Substitutions in an antibody Fv directed at a DUF3263 protein

The target is a DUF3263 domain-containing protein from Galactobacter valiniphilus, or possibly one domain of it.

Target sequence: METGEEPVAEARDTPLTPTEQKMLRLESRPFKYAGAKQEAIRALLNLSSAVYYQRLNRLIDSEAAEAFDPQLVRRLRASRPAPLAASSTPVRRSLPGPDTEHEES

Starting Fv, numbered sequentially along each chain: VH: QVQLLESGAVLARPGTSVKISCKASGFTITYFPMHWVKQRPGQGLEWIGGNSLADGDIMYDPKFQGRVTITADTSTSTVFMELSSLRSEDTAVYYCARDLVRFFDYWGQGTLVTVSS VL: DIQMTQSPSSLSASVGDRVTITCKASQDISDDLSWYQQKPEKAPKSLIYYATSLQDGVPSRFSGSGSGTDYTLTISSLQPEDFATYYCLQFYGDLLTFGGGTKVEIK

Predicted structure:
Amino acid sequence: METGEEPVAEARDTPLTPTEQKMLRLESRPFKYAGAKQEAIRALLNLSSAVYYQRLNRLIDSEAAEAFDPQLVRRLRASRPAPLAASSTPVRRSLPGPDTEHEES
Amino acid sequence: QVQLLESGAVLARPGTSVKISCKASGFTITYFPMHWVKQRPGQGLEWIGGNSLADGDIMYDPKFQGRVTITADTSTSTVFMELSSLRSEDTAVYYCARDLVRFFDYWGQGTLVTVSS
Amino acid sequence: DIQMTQSPSSLSASVGDRVTITCKASQDISDDLSWYQQKPEKAPKSLIYYATSLQDGVPSRFSGSGSGTDYTLTISSLQPEDFATYYCLQFYGDLLTFGGGTKVEIK
């Protein structure tokens, strides 16, 4: 029986690891202060903030994360910066020139 | 090191009020919700109330609504619980607990409140 | 309001026994369940959170399992220091609910 042409399941649809589930639970709760979230990340996961956000950014693109909490994942995707395009027109917060407009959210 | 240190035992008369404290060290008390838990002698644990979200909203179990007030003083890193109109069934140990992310990771040592006529 | 039914209310066991304690929720609580150990005259101590995650410093003989409405705490080989009362807590709802407790006693 040939296996290469029959669709069984997409290889990208893997179950959440325990760490990934903890990350989504941490994201589902609001934190008023950035320091509070940083302390919770360290206490719950023993990760640096840099490693945490790098993994979180990849996690929220997965189908498993969306299935876990669709509304949360939609919110998290919407709040991150747009990815840079491969074109010669990079996404920037400011233009080169005399003045930069404030566009903080 | 995270520590929660509660105030000493209280002997109170029915119909009066008691205010007990929970002093936190090793963390900033506005960073995490803080909860109070009751345990009558020989009985199980019973949730009273707490700050259920980092936005500062306080939730109380309906059994205590109207008689309990939870407050905080950030300048002394202290959370308080005041229970009014005391009854004999309010005789219990009262614990404070820190809510890390929807579980209690640290507890105070407990405060015994005895209500007797 | 989410009700938590914990069973048994007490049990007698010997050192080395496998002990199983259950909590049943009145609705799906999405693994927002934690387990606590309490010894007489002491504050509770966190054992397990999110149904299956072992708190740091807790011996590996403790494990949590289950999903949905049915959750289990297991002690694979009971030790003398494990004689205590155990409680589950659901944190899924806005109002938190402890199970009734399970007292584990020496046989």

All structures and effects on binding here are computed estimates, and none has been tested by experiment.

1. Is binding lower or higher after heavy-chain G26→N + F32→K? Prediction: much lower, so the starting design remains the running best. Both positions lie in CDR-H1, and position 26 makes no lasting contact either way. The F32 ring rests against target E39 and A40, whereas lysine only grazes E39. A positive charge near a glutamate sounds attractive, but no salt bridge forms there. Losing the ring is the likelier cause, although the substitutions are not tested separately.

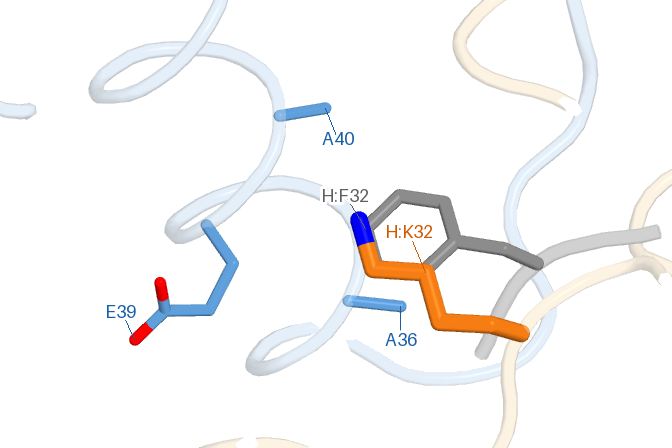
Heavy-chain F32→K beside target A36, E39 and A40, with the old side chain gray, the new one orange and the target's residues blue. Throughout, dashed lines are the polar contacts of just the one model drawn; some don't hold up in repeat predictions, and the text doesn't count them.

2. True or false: heavy-chain Y31→H + light-chain Y50→R binds less tightly than the running best. Prediction: true, it binds less tightly and is set aside. In CDR-H1, histidine keeps contact with target G35 and A36 and hydrogen-bonds to E39, but loses Y33. In CDR-L2, arginine gains hydrogen bonds to target R25 and S28, but abandons K22 and brings positive charge close to R25. The salt bridge from light-chain D32 to R25 also disappears. Repulsion and lost packing may outweigh the new bonds.

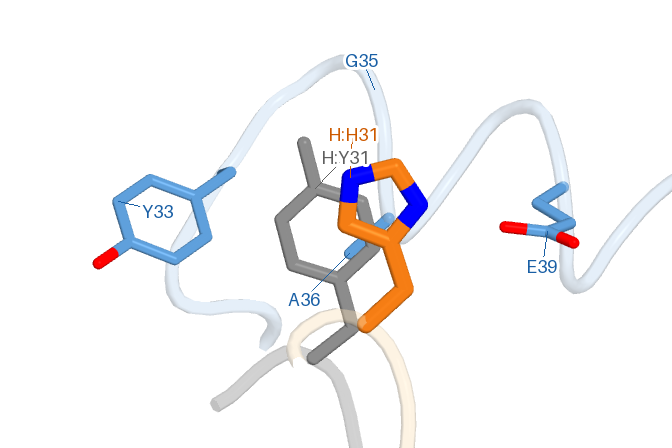
Heavy-chain Y31→H with target Y33, G35, A36 and E39.

3. Would light-chain Y49→I be preferred over the running best? Prediction: yes, it binds far better and becomes the running best. This framework tyrosine, just before CDR-L2, hydrogen-bonds to target K22 and lies against K22 and L44. Isoleucine only brushes them, while the backbone of heavy-chain L100 gains a hydrogen bond to target R29. Perhaps the smaller side chain lets the Fv settle more comfortably, but the contacts do not readily explain so large a gain.

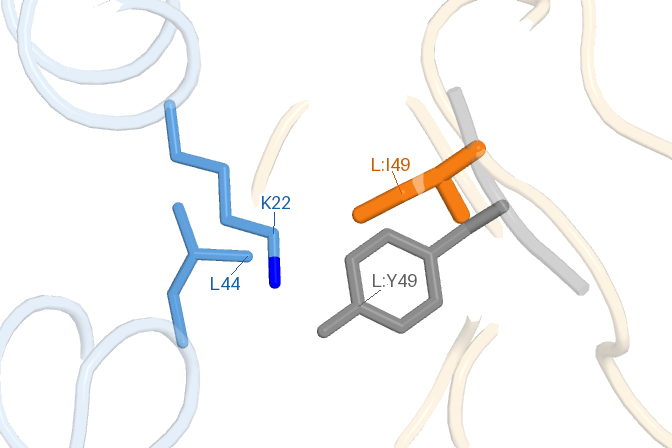
Light-chain Y49→I with target K22 and L44.

4. What is your verdict on heavy-chain V101→Y: a help, a hindrance or neither? Prediction: a serious hindrance, and valine stays. In CDR-H3, V101 nestles against target L26 and R29. Tyrosine reaches L26 and F31 and hydrogen-bonds to the backbone of R25 and L26, but the Fv changes position. Heavy-chain F32 loses target A40, and heavy-chain L100 loses its bond to R29. The ring seems too large to fit without disturbing neighboring contacts.

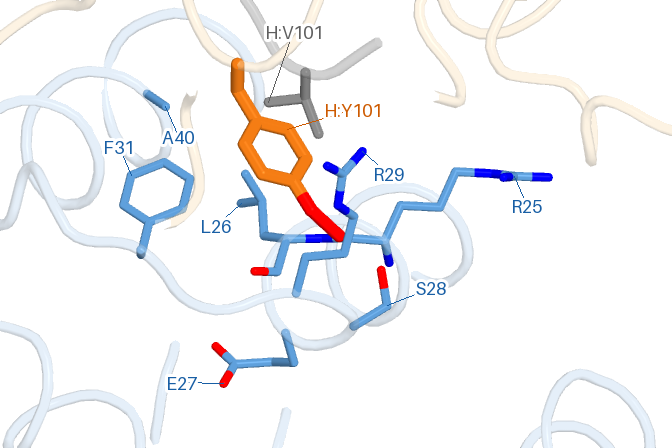
Heavy-chain V101→Y with target R25, L26, E27, S28, R29, F31 and A40.

5. Good or bad for binding: light-chain Y50→Q? Prediction: very bad, so tyrosine is kept. Its ring spans target K22 and R25, whose long side chains offer good surfaces for an aromatic face. Glutamine holds only R25, and light-chain S30 loses its backbone hydrogen bond to that residue. New polar contacts elsewhere, including a salt bridge from heavy-chain R98 to target E39, apparently cannot compensate. This lone substitution supports the idea that the ring matters.

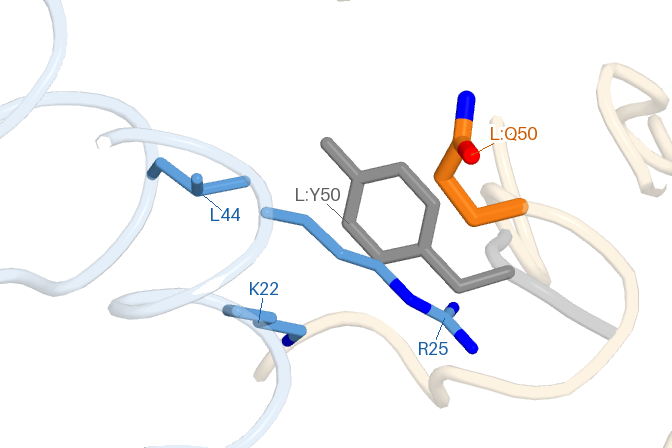
Light-chain Y50→Q with target K22, R25 and L44.

6. With heavy-chain L53→I + R98→I, would you call the result a stronger or weaker binder? Prediction: much weaker, and the running best stands. Beforehand, L53 in CDR-H2 leans on target R29, and R98 at the base of CDR-H3 just reaches A43. The candidate cannot be placed reliably on the target, so its contacts offer no explanation. An arginine at this position often supports the CDR-H3 loop, which is one possible reason, but either substitution could be responsible.

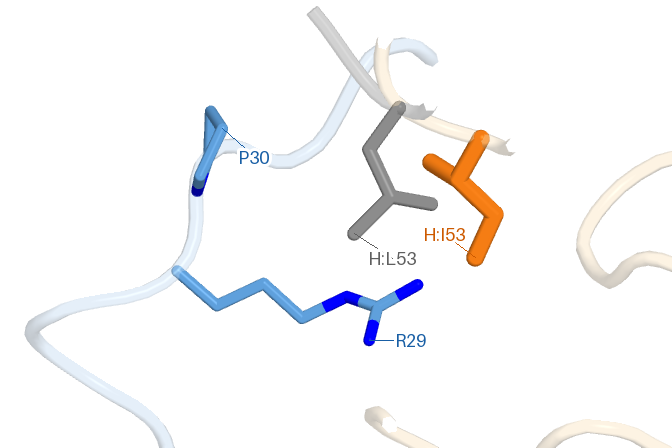
Heavy-chain L53→I with target R29 and P30.

7. Does heavy-chain F32→Y + L100→F lower or raise binding? Prediction: it lowers binding sharply, and neither substitution is kept. In the running best, F32 covers target E39 and A40, while L100 in CDR-H3 fits against A40, A43 and L44. No dependable arrangement emerges for the candidate. Both side chains grow beside the same stretch of target helix, so crowding is plausible, but this pair cannot tell us which matters.

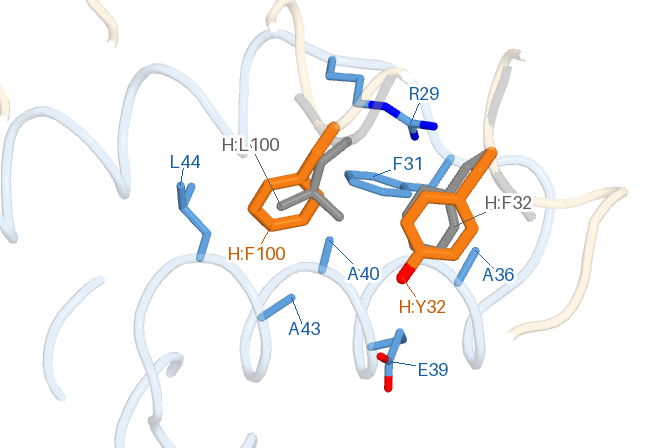
Heavy-chain F32→Y + L100→F laid onto the earlier design's pose, with target R29, F31, A36, E39, A40, A43 and L44.

8. True or false: heavy-chain T30→K + light-chain S53→I weakens binding relative to the running best. Prediction: false, it binds more tightly, and both substitutions are carried forward. In CDR-L2, serine hardly reaches target K22, whereas isoleucine lies against P18, Q21 and K22. In CDR-H1, threonine skims target Y33 and lysine finds no stable partner. Nearby, heavy-chain Y31 gains target E39, and heavy-chain F32 trades A40 for A43. The added nonpolar contact from isoleucine is the more obvious explanation, though it is not isolated.

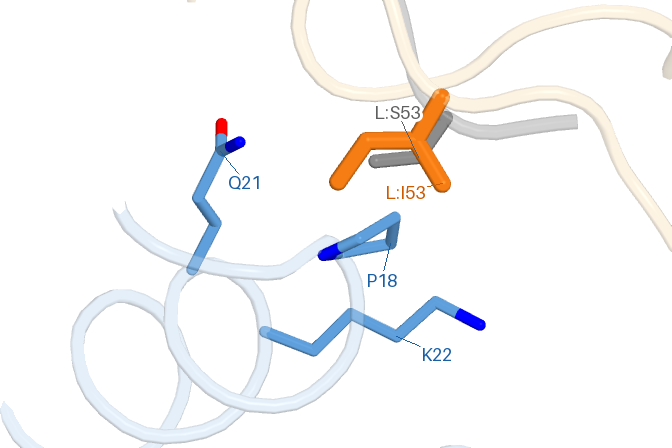
Light-chain S53→I with target P18, Q21 and K22.

9. Would you choose heavy-chain L100→H over the running best for engaging the target? Prediction: no, the running best binds far better and is retained. Leucine meets a nonpolar patch formed by target A40, A43 and L44. With histidine, the model finds no convincing placement for the Fv. A flat, polar ring probably suits this patch poorly. The earlier candidate with phenylalanine here also fell, so shape may count as well as polarity.

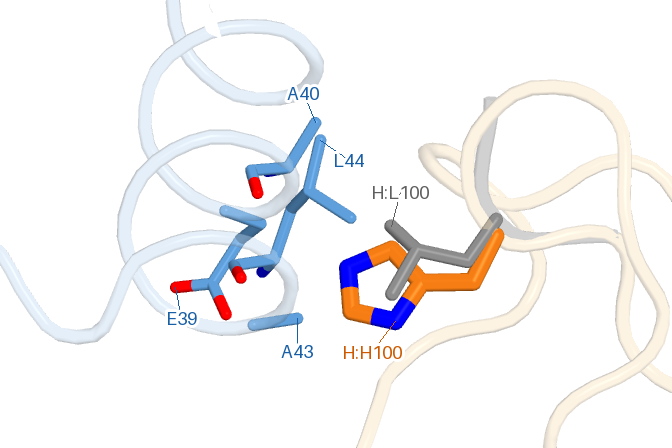
Heavy-chain L100→H laid onto the earlier design's pose, with target E39, A40, A43 and L44.

10. Is heavy-chain F32→Y on its own a help, a hindrance or neither? Prediction: neither, really, and phenylalanine stays. Phenylalanine touches target E39 and A43. Tyrosine keeps E39 and adds a hydrogen bond to it, but gives up A43, and heavy-chain Y31 loses its own contact with E39. Gains and losses appear to cancel. This points toward L100→F as the trouble in candidate 7, although the running best has changed since then.

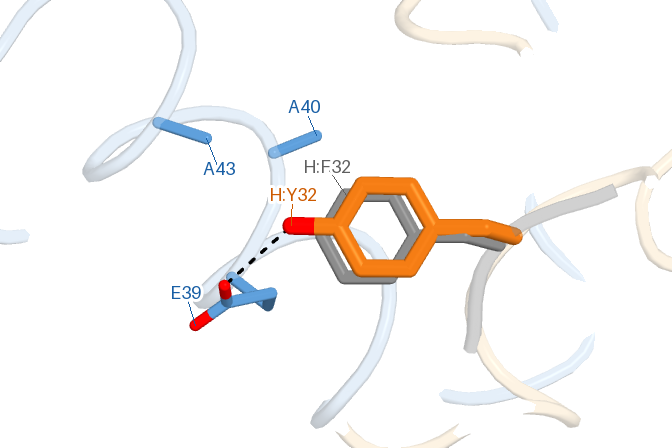
Heavy-chain F32→Y with target E39, A40 and A43.

11. Good or bad for binding: heavy-chain Y31→L + R102→T? Prediction: very bad, so both are discarded. Y31 lies along target G35, A36 and E39, while leucine offers only a hydrogen bond between its backbone and that of A36. R102 in CDR-H3 hydrogen-bonds to target S28 despite the like charge of nearby R25, and threonine makes no lasting contact. The Fv moves, and heavy-chain L100 comes away from target A43 and L44. Removing a possible repulsion does not appear to repay these losses.

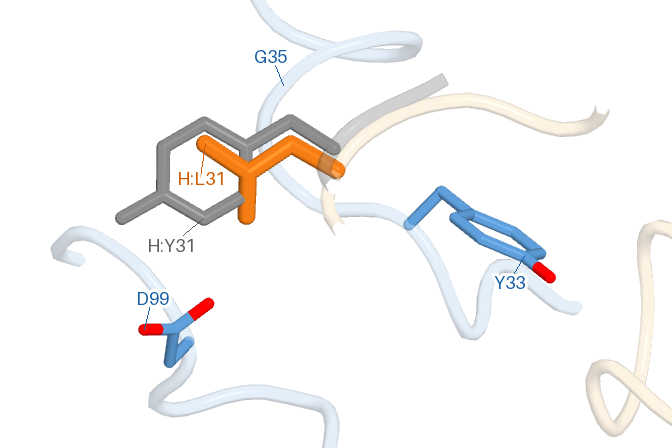
Heavy-chain Y31→L, with the old binder laid onto the new pose beside target Y33, G35 and D99.

12. Would heavy-chain Y31→W + R98→W make a stronger or weaker binder? Prediction: a far weaker one, leaving the running best unchanged. Tryptophan at 31 keeps target G35 and A36 and exchanges E39 for Y33. At 98, a marginal contact with target A43 vanishes, and heavy-chain F32 loses A43 too. These modest changes hardly account for the drop. Both candidates that replace R98 fare badly, which hints at a structural role, though each carries a second substitution.

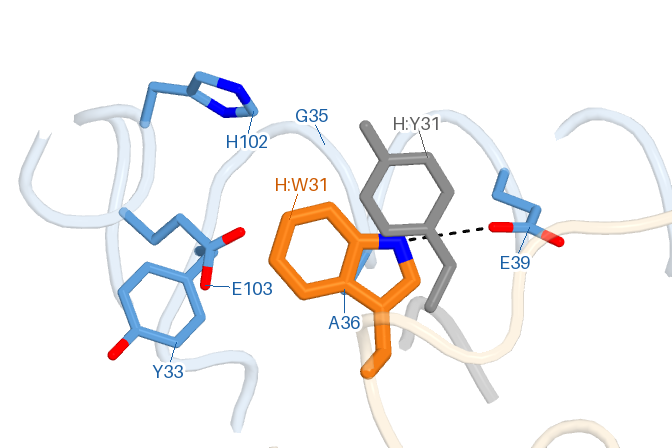
Heavy-chain Y31→W, with the old binder laid onto the new pose beside target Y33, G35, A36, E39, H102 and E103.

13. Is binding lower or higher after heavy-chain L53→Q + light-chain D31→G? Prediction: higher, and this candidate becomes the running best. Leucine by now only skims target Y33. Glutamine settles against target F31, and its backbone hydrogen-bonds to that of K32. Its CDR-H2 neighbors join in, with A54 meeting target P30 and the D55 backbone bonding to K32. In CDR-L1, position 31 has only slight contact with target R25 either way. A closer fit to the target loop is the likely benefit, but glycine may contribute too.

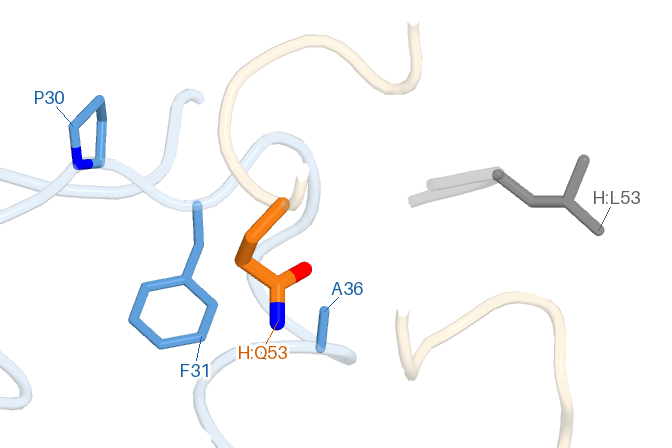
Heavy-chain L53→Q, with the old binder laid onto the new pose beside target P30, F31 and A36.

14. True or false: heavy-chain L100→F + F103→N binds less tightly than the running best. Prediction: true, by a wide margin, so it is dropped. These CDR-H3 residues both contact target L44, and L100 also covers A40 and A43. The candidate has no trustworthy bound structure to inspect. A bulkier ring at 100 and a small polar amide at 103 could each spoil the nonpolar fit, and the blame cannot be divided.

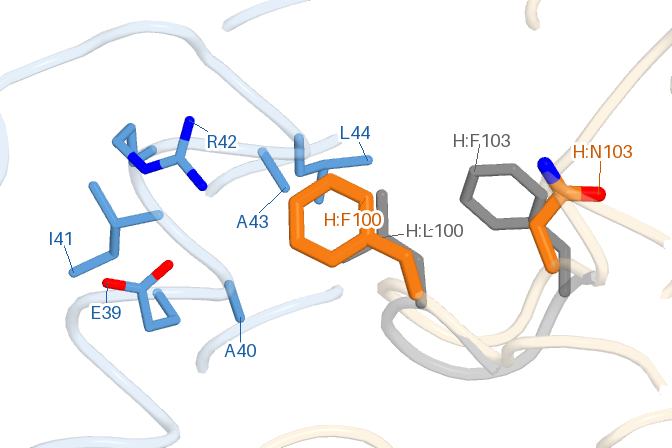
Heavy-chain L100→F + F103→N laid onto the earlier design's pose, with target E39, A40, I41, R42, A43 and L44.

15. Would heavy-chain R102→P + light-chain Y92→F be preferred over the running best? Prediction: no, the running best binds much better and stays. R102 hydrogen-bonds to target S28 and the R25 backbone and rests against R29. Y92 in CDR-L3 bonds to target R29 through its backbone, which phenylalanine could in principle still do. The candidate's placement is too uncertain to check. Proline cannot supply arginine's hydrogen bonds and constrains the loop, making it the likelier, though unproven, cause.

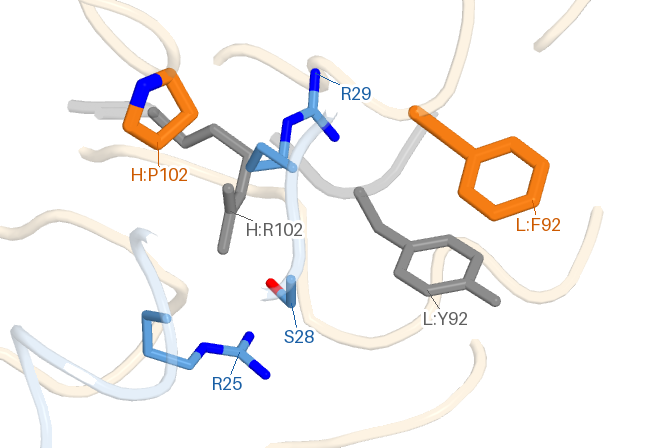
Heavy-chain R102→P + light-chain Y92→F with target R25, S28 and R29.

The best design overall is candidate 13, predicted to bind far better than the start, with a confidently modeled interface. It carries heavy-chain T30→K + L53→Q and light-chain D31→G + Y49→I + S53→I.

Final sequence: VH: QVQLLESGAVLARPGTSVKISCKASGFTIKYFPMHWVKQRPGQGLEWIGGNSQADGDIMYDPKFQGRVTITADTSTSTVFMELSSLRSEDTAVYYCARDLVRFFDYWGQGTLVTVSS VL: DIQMTQSPSSLSASVGDRVTITCKASQDISGDLSWYQQKPEKAPKSLIIYATILQDGVPSRFSGSGSGTDYTLTISSLQPEDFATYYCLQFYGDLLTFGGGTKVEIK

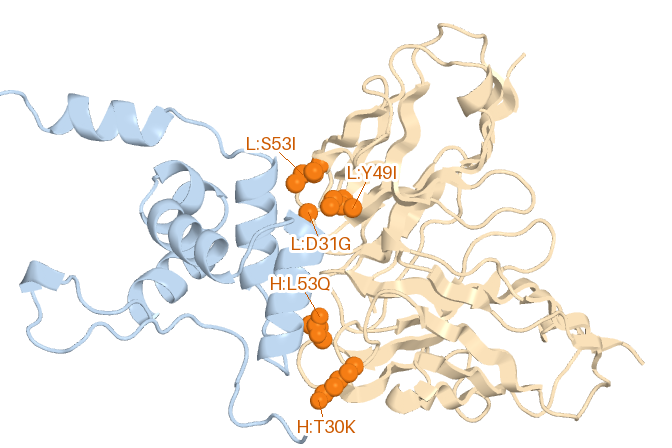
The whole final complex, with the target pale blue, the binder pale orange and the side chains that differ from the start as orange spheres.

What does this target want from a binder? The predictions favor nonpolar side chains of closely matched size against target L26, A40, A43 and L44, supplied by heavy-chain L100, V101 and F103. Along target Y33 to A43, they favor heavy-chain Y31 and either phenylalanine or tyrosine at heavy-chain 32. Around target P18 to R25, they favor light-chain Y50 flanked by isoleucines at 49 and 53, with the clearest evidence for 49 and 50.

Polar contacts complete the modeled interface. Light-chain D32 forms salt bridges with target R25 and R29, heavy-chain R102 hydrogen-bonds beside them, and heavy-chain Q53 and D55 engage the target loop at K32 through their backbones. Heavy-chain K30 ends up paired with target E103, though its own contribution is unknown.

The predictions disfavor histidine at heavy-chain 100, tyrosine at heavy-chain 101 and glutamine at light-chain 50. Less certainly, since these come only in pairs, they disfavor phenylalanine at heavy-chain 100, lysine at heavy-chain 32, arginine at light-chain 50 and replacing heavy-chain Y31, R98, R102 or F103. Above all, they suggest avoiding a new hydrogen bond or salt bridge that comes at the cost of well-fitted packing.